# Edits to a minibinder against a UDP N-acetylglucosamine O-acyltransferase domain protein

The target is an oomycete protein containing a UDP N-acetylglucosamine O-acyltransferase C-terminal domain.

Target sequence: EVHATAVVHPNAELGPNVLVGPYSVIGPDVVLEADVRLQSHVVIDGKTRMGSGTVVHPFASLGGEPQDKKHRMFAQDESRDLTLTVGSNCVIREHVTVHGSTSYSNAPTSVGDDCWLLCGAHVAHDSQLGRRVVVSNNVCIAGHVSIGDGAIIGGQVGLKQHVSVGPLAMVGGQSAVDGDVLPYGLVVGNRAKLAGLNLIGLRRAGVSRTDIKLLLRVYRYMF

Starting binder: MSFIDRIAKLYGLSPTLKEILRTVLRFAAERGSKRLKRLLERLLDVLREEKAEPKNPEKANKAFEEAKKIAEKFFKNKKDFDDI

Predicted starting complex, target first:
Amino acid sequence: EVHATAVVHPNAELGPNVLVGPYSVIGPDVVLEADVRLQSHVVIDGKTRMGSGTVVHPFASLGGEPQDKKHRMFAQDESRDLTLTVGSNCVIREHVTVHGSTSYSNAPTSVGDDCWLLCGAHVAHDSQLGRRVVVSNNVCIAGHVSIGDGAIIGGQVGLKQHVSVGPLAMVGGQSAVDGDVLPYGLVVGNRAKLAGLNLIGLRRAGVSRTDIKLLLRVYRYMF
Amino acid sequence: MSFIDRIAKLYGLSPTLKEILRTVLRFAAERGSKRLKRLLERLLDVLREEKAEPKNPEKANKAFEEAKKIAEKFFKNKKDFDDI
């Protein structure tokens, strides 16, 4: 159901039971799968595919052009099918921005299934988020960042361009991350350093106390 | 048999821990051979200490020397990420 004040380009593809709220704007190359719910004042543009059941809150803007100088200096590759993919059953909160991939990339910016992008978060061009990732309020993810499945990024964190965050890693709030984060690790601080393991995540995955202690010893001796 | 499968068998690691270590080792390998080498060296040191059996020190030393040979062969053969 599309609200009368929404502007949906006739070429956009809307699956069954899609809701488009008031004053939302949907571009021509957008594909919304079944049961997607866009609230009011949502913008989805670019060559964007959004998976089933994802809910987008007001004032989110997805699929916009990269904030990358090289992207604007090179010819656009009009043959590419997608510049942004967003998975199924994601929750995308107010004022989130997610940009499409650069013209020189061979893959779209991607957000996996079951992700939570909380208010004001930014996902820059060419970044790859796995499944079940939590990106808390006002996190800034720079370009070409990889975030593994189940990682939790605390509020107001900044991830430097090209950083890789391993699966089930946890980044403490207000950290500035300028290097890779090992899987299952907990990092905190400005130029964040390993502070331990994501114990909650490991225990929820069924890892024994003995195995956790062994892993922690391996990590400590690395640093 | 992959590198981590061989180490896990040698030290009797649980299936869950084996997969965790495989994930960590592959992540390190994708980010550079120096990180992988350092991680492997630390892993072997920890396993030697953690799995040491005071009642059977000869068995523990034999397992550690075998693990060292496996790691040395792995590095010399420059196997790709799928060998982890």
């Amino acid at each position: 159901e599309v609200h009368a004040t929404a502007v949906v380009h006739p070429n956009a593809e809307l699956g069954p039971n899609v809701l488009v709220g008031p004053y939302s704007v949907i571009g021509p190359d957008v594909v919304l799968e079944a049961d997607v719910r866009l609230q009011s004042h949502v913008v989805i543009d670019g060559k964007t595919r959004m998976g089933s059941g994802t809910v987008v809150h007001p004032f989110a803007s997805l699929g916009g052009e990269p904030q990358d100088k090289k992207h604007r200096m090179f010819a656009q590759d009009e043959s590419r099918d997608l510049t942004l993919t967003v998975g199924s059953n994601c929750v995308i909160r107010e004022h989130v921005t997610v940009h499409g991939s650069t013209s020189y990339s061979n893959a779209p910016t991607s957000v996996g299934d079951d992700c939570w992008l909380l208010c004001g978060a930014h996902v820059a061009h060419d970044s790859q988020l796995g499944r079940r990732v939590v990106v808390s309020n006002n996190v800034c993810i720079a370009g070409h960042v990889s975030i593994g499945d189940g990682a939790i990024i605390g509020g107001q964190v900044g991830l430097k361009q090209h950083v890789s965050v391993g699966p089930l890693a946890m980044v403490g709030g207000q950290s500035a991350v300028d290097g890779d984060v090992l899987p299952y690790g907990l990092v905190v601080g400005n130029r964040a350093k390993l502070a331990g393991l994501n114990l909650i995540g490991l225990r929820r995955a069924g890892v024994s106390r003995t195995d956790i202690k062994l892993l922690l010893r391996v990590y400590r001796y690395m640093f | 048999m992959s590198f981590i499968d061989r180490i896990a068998k040698l030290y009797g690691l649980s299936p869950t821990l084996k997969e965790i270590l495989r994930t960590v080792l592959r992540f390190a390998a994708e980010r550079g051979s120096k990180r992988l080498k350092r991680l492997l060296e630390r892993l072997l040191d920890v396993l030697r200490e953690e799995k040491a059996e005071p009642k059977n020190p000869e068995k523990a030393n034999k397992a550690f020397e075998e693990a060292k040979k496996i790691a040395e062969k792995f590095f010399k053969n420059k196997k790709d990420f799928d060998d982890i």

The site combines a helical stretch of the target, D211 to M222, with loops around S164, D180 to Y184, and V207. Binder helix 2 lies mainly across the loops, and helix 3 runs along the helical stretch. Residues numbered up to 84 are the binder's, and higher numbers are the target's.

Nothing here is measured; every structure and effect is predicted. Each mutant is compared with the parent sequence, the best design up to that point.

## 1. R42A/L47R

R42A/L47R is predicted to make the binder much less sticky toward the target. In the parent, R42 rests against Y221 and L47 against L214, while the mutant cannot be placed reliably. Shortening one side chain and charging the other could each undo useful packing.

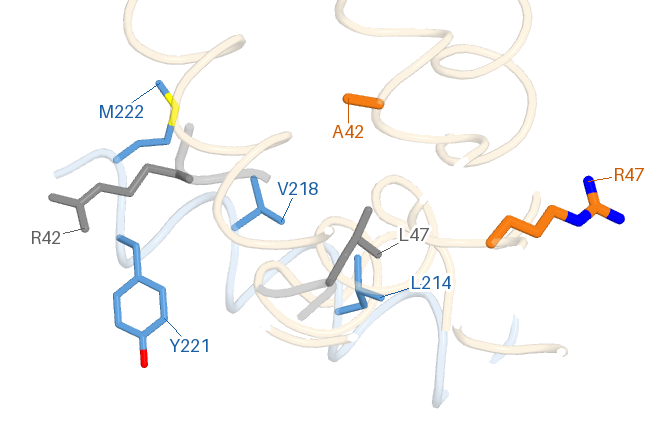
R42A/L47R, overlaid on the parent's pose near L214, V218, Y221 and M222, with old side chains gray, new ones orange and target residues blue. Dashes in these pictures mark polar contacts in a single prediction; the text follows the consensus of the predictions, so the two can differ.

## 2. L17V/L43F

With L17V/L43F in the sequence, expected affinity is far lower. L17 lies against D211 and L214, and L43 grazes V218. No dependable complex emerges, perhaps because valine falls short or phenylalanine crowds its neighbors.

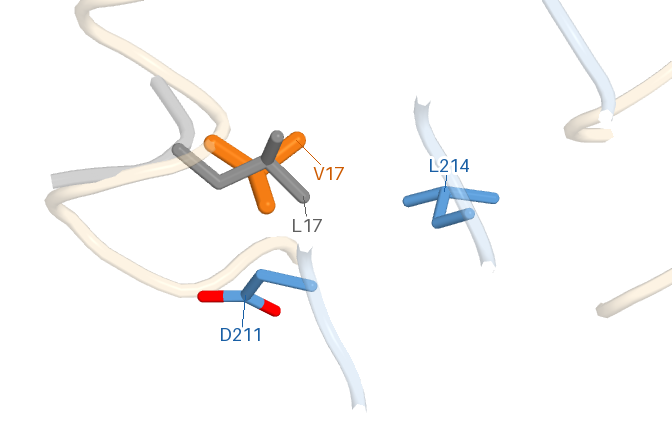
L17V beside target D211 and L214.

## 3. S14D/L21F/R31Y/E49R

For S14D/L21F/R31Y/E49R, the prediction is a large loss of affinity. The binding mode becomes uncertain. The edits remove the S14 hydrogen bond to D211 and the salt bridges from R31 to D180 and E49 to R217. Like charges may also repel at positions 14 and 49, but no single edit can be blamed.

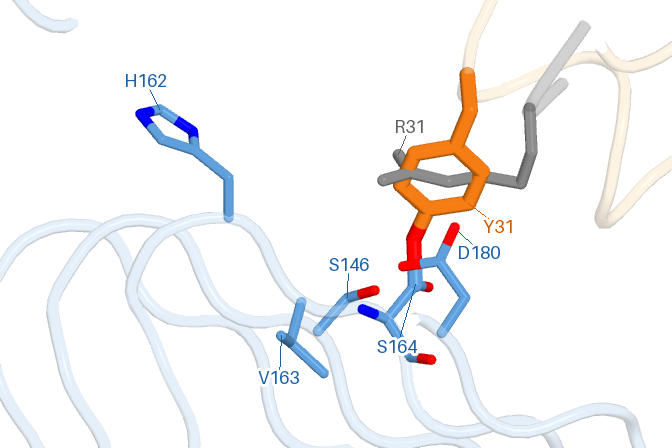
R31Y near target H162, S164 and D180.

## 4. I20M

I20M renders the modelled binder stickier and joins the parent sequence. Isoleucine on helix 2 touches Y184, V207 and L215, whereas methionine keeps Y184 and V207. The contacts do not explain the gain, though a flexible, unbranched chain may settle more easily into this nonpolar patch.

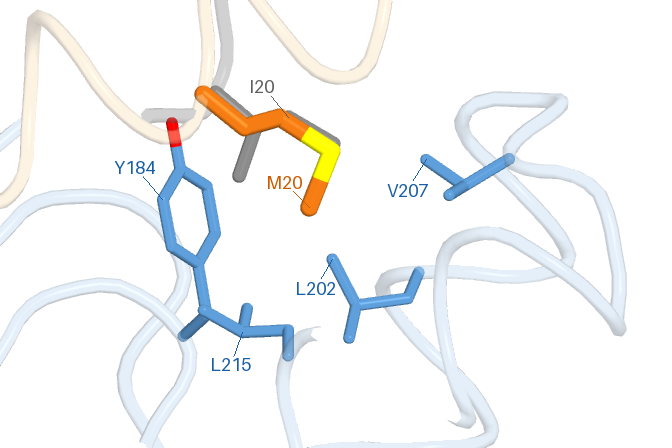
I20M among target Y184, L202, V207 and L215.

## 5. L47Q

Once L47Q is in place, predicted affinity is much lower. Leucine on helix 3 covers L214, while glutamine holds no lasting contact with the target. This lone edit suggests that a polar amide is a poor substitute for leucine against that hydrophobic side chain.

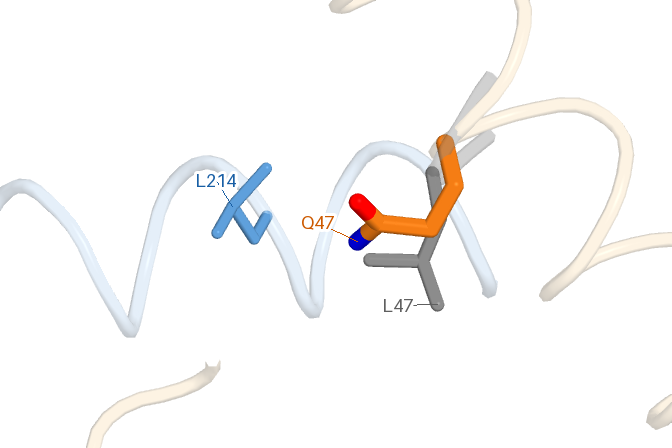
L47Q beside target L214.

## 6. L17M/E19D/L43N/L47I

L17M/E19D/L43N/L47I has a large loss of affinity as its predicted outcome. L17 and L47 both meet L214 in the parent, and the mutant has no trustworthy placement. Reshaping both may spoil that fit, or the polar N43 may be unwelcome near V218.

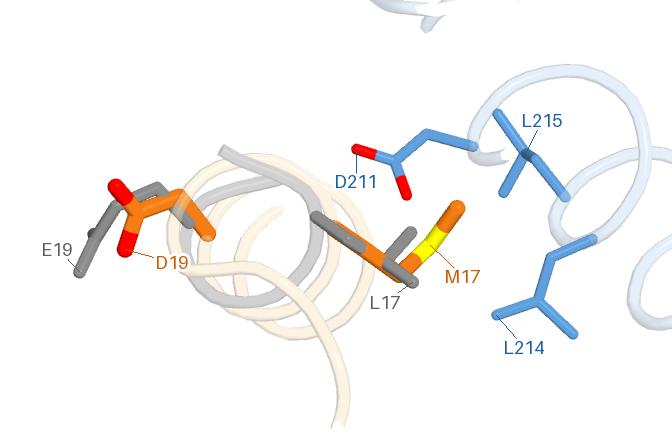
L17M/E19D near target D211, L214 and L215.

## 7. D45E

D45E leaves the modelled binder about as sticky as before and is not kept. Neither side chain steadily engages the target in this comparison, so lengthening it at the same charge probably matters little.

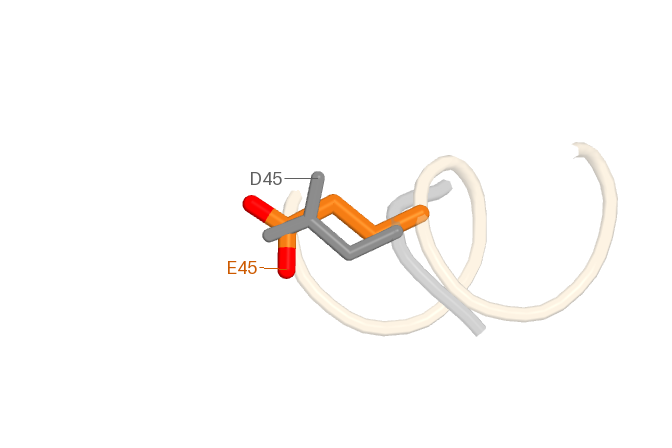
D45E, with no target residue close enough to draw.

## 8. L17F/A28I

With L17F/A28I, expected affinity is higher, and both edits enter the parent sequence. F17 keeps the contacts with D211 and L214 and adds L215. I28 reaches L182, where alanine had no steady partner, although V46 loses L214. Larger hydrophobic side chains on helix 2 plausibly fill spare room, but the credit cannot be divided.

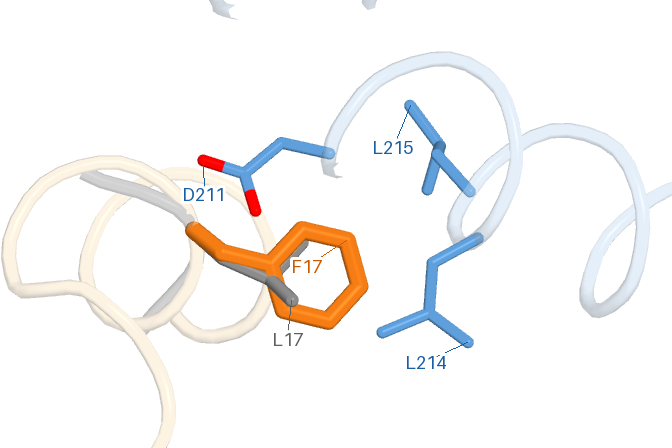
L17F against target D211, L214 and L215.

## 9. M20E/V24I

The prediction for M20E/V24I is a steep loss of affinity. M20 sits against Y184, V207 and L215 in this parent, and V24 against P183, Y184 and Y219. The mutant finds no convincing arrangement. Burying a carboxylate is a likely cost, though isoleucine could also be too bulky.

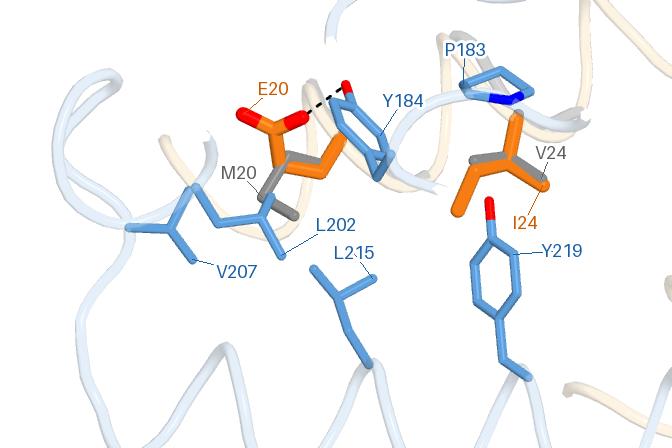
M20E/V24I near target P183, Y184, V207, L215 and Y219.

## 10. F3L/K34E/L39K/R42K

F3L/K34E/L39K/R42K makes the binder stickier in the prediction, and all four edits carry forward. L39 leans on M222, whereas K39 hydrogen-bonds to the M222 backbone and lies against F223. K42 gives up arginine's hydrogen bond to the Y221 backbone but touches both Y221 and M222. Elsewhere, I28 loses L182.

Lysine may suit this end of the target helix by pairing a nonpolar stem with a hydrogen-bonding tip. Positions 3 and 34 make no steady target contact, but indirect contributions remain possible.

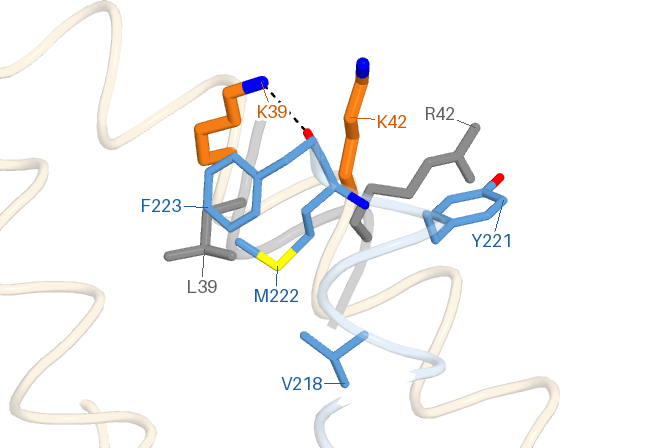
L39K/R42K beside target V218, Y221, M222 and F223.

## 11. E19D/L21I/F27Y/I28T

Once E19D/L21I/F27Y/I28T is introduced, computed affinity is lower. F27 spans S164, G166 and D180 through P183, but tyrosine retains only L182 and P183, perhaps because its hydroxyl fits poorly. T28 only brushes F223, which I28 now covers, and V24 loses P183. D19 and I21 stay marginal, and added contacts from M20, K39 and V46 apparently do not compensate.

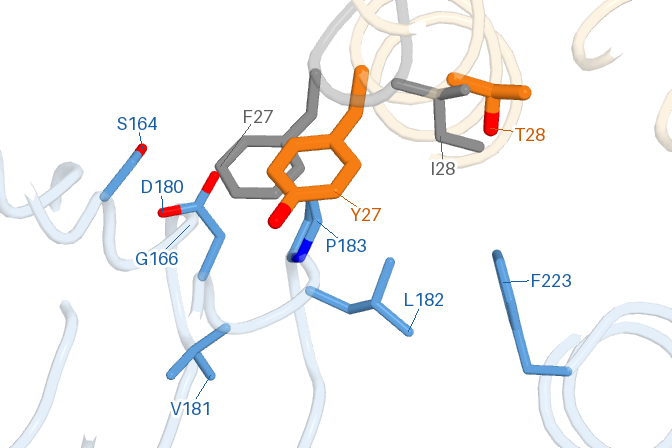
F27Y/I28T near target S164, G166, D180 through P183, and F223.

## 12. M20L/R35L/E50Y/A60G

M20L/R35L/E50Y/A60G brings a major predicted loss of affinity. The model cannot settle on a complex. R35 and A60 have no steady target partners in this parent, so suspicion falls on replacing M20 at Y184 and V207 or removing the E50 salt bridge to R217. Glycine might also loosen helix 4.

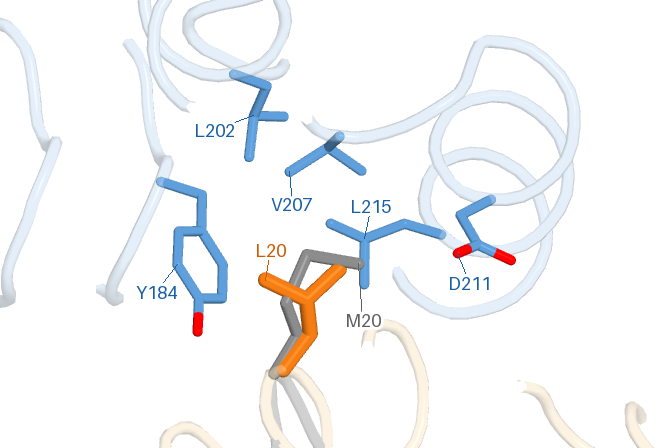
M20L among target Y184, L202, V207 and L215.

## 13. F27S/R31E/L43M/E50K

F27S/R31E/L43M/E50K is expected to render the binder far less sticky. Its position on the target is unresolved. Serine removes the ring lying across the loops, and the charge reversals put like charges where R31 pairs with D180 and E50 with R217. L43, now against V218 and M222, changes too, so the causes are entangled.

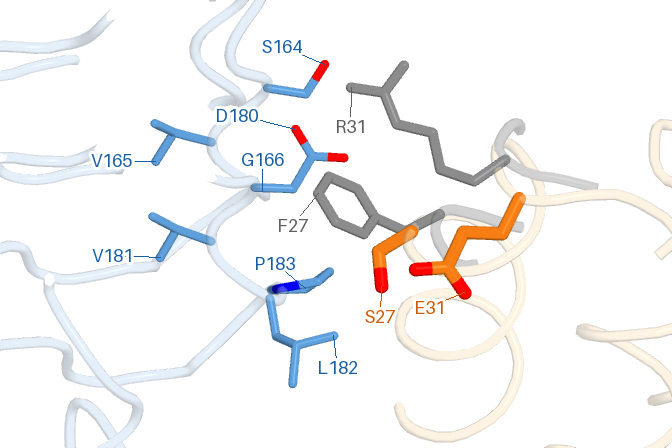
F27S/R31E, overlaid on the parent's pose near target S164 through G166 and D180 through P183.

## 14. E50Y

With E50Y alone, predicted affinity is far lower. Glutamate on helix 3 lies along L214 and R217 and forms a salt bridge with the arginine. The tyrosine mutant has no reliable placement, suggesting that a bulky neutral ring cannot replace that charge pair. This edit could account for much of the loss in mutant 12.

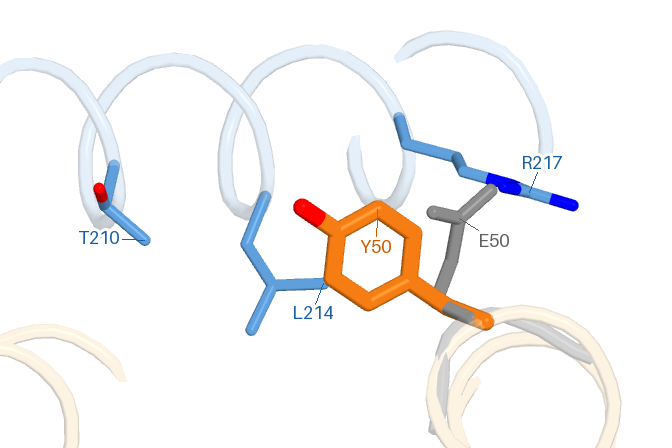
E50Y near target T210, L214 and R217.

## 15. E49A/E50Y

For E49A/E50Y, the predicted outcome is a large loss of affinity. Y50 touches L214 but loses R217, and a new contact between V46 and R217 does not make up for it. Position 49 has no lasting partner before or after, which again points to the missing salt bridge.

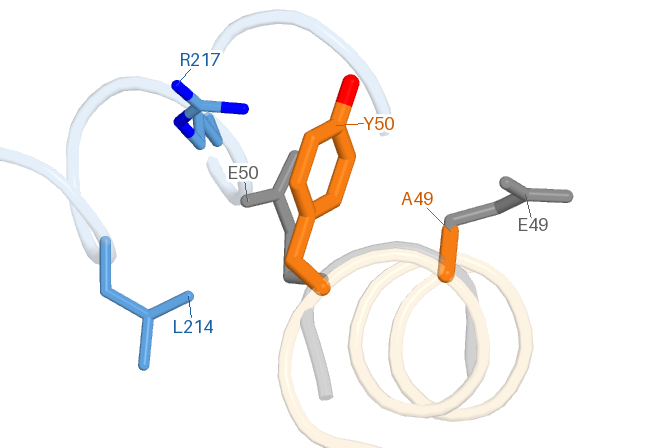
E49A/E50Y beside target L214 and R217.

## 16. F27V/L43R

F27V/L43R leaves the modelled binder much less sticky. No credible docking geometry remains. Valine probably cannot span the loops as F27 does, and arginine brings a charge to where L43 meets the nonpolar V218 and M222. Either could be responsible.

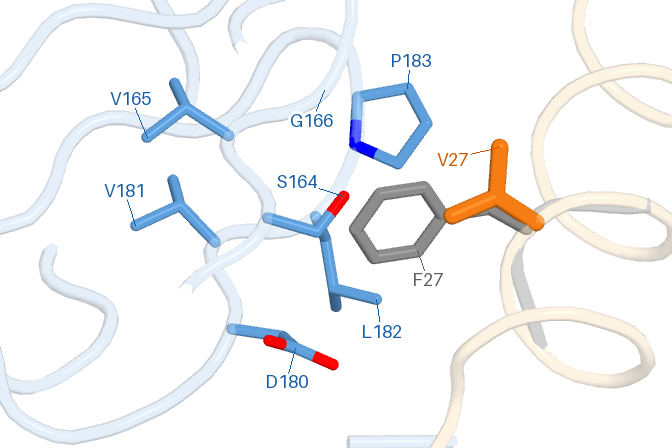
F27V near target S164 through G166 and D180 through P183.

## 17. S14F/E19F

With S14F/E19F in the sequence, expected affinity drops sharply. The complex is poorly defined. Phenylalanine cannot reproduce the hydrogen bond from the loop residue S14 to D211. E19 only skims Y184, so the lost bond is the more obvious suspect, though neither edit is tested alone.

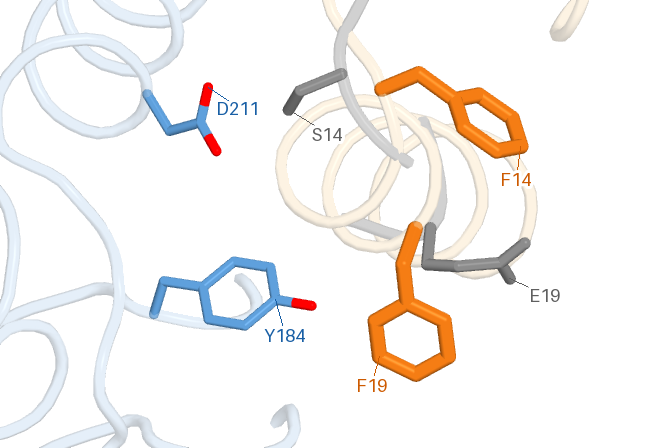
S14F/E19F near target Y184 and D211.

## The resulting design

The best design is mutant 10, which carries F3L/L17F/I20M/A28I/K34E/L39K/R42K relative to the start. Its predicted binding is far better than the starting binder's, and its interface is modelled with confidence.

Final sequence: MSLIDRIAKLYGLSPTFKEMLRTVLRFIAERGSERLKRKLEKLLDVLREEKAEPKNPEKANKAFEEAKKIAEKFFKNKKDFDDI

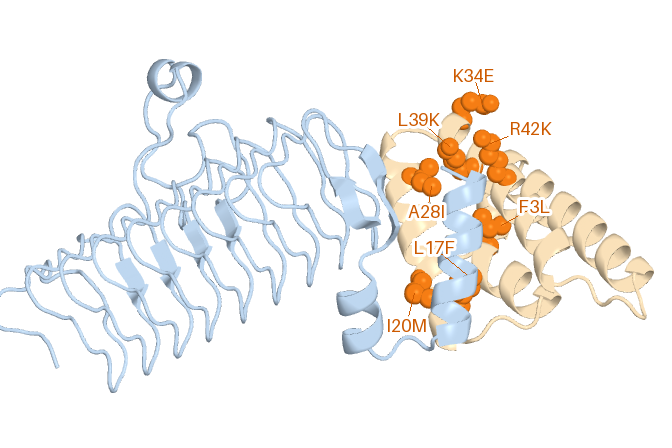
The whole final complex, with the target pale blue, the binder pale orange and side chains that differ from the start as orange spheres.

## What this target wants

The predictions favor a hydrophobic face on binder helix 2: phenylalanine at 17 against L214 and L215, methionine at 20 against Y184 and V207, phenylalanine at 27 across the loops, and isoleucine at 28 near F223. T23 and V24 complete that face over P183 and Y184. On helix 3, they favor nonpolar residues at 43 and 46 against V218, leucine at 47, and lysines at 39 and 42 beside Y221 through F223.

Around this core, they favor keeping E50 paired with R217, R31 with D180, and S14 with D211. Single edits support only M20, L47 and E50, so the other preferences rest on combined edits or contacts alone.

The predictions argue against polar or charged residues at 20, 43 and 47, smaller or hydroxyl-bearing replacements for F27, tyrosine at 50, and like charges facing D180, D211 or R217.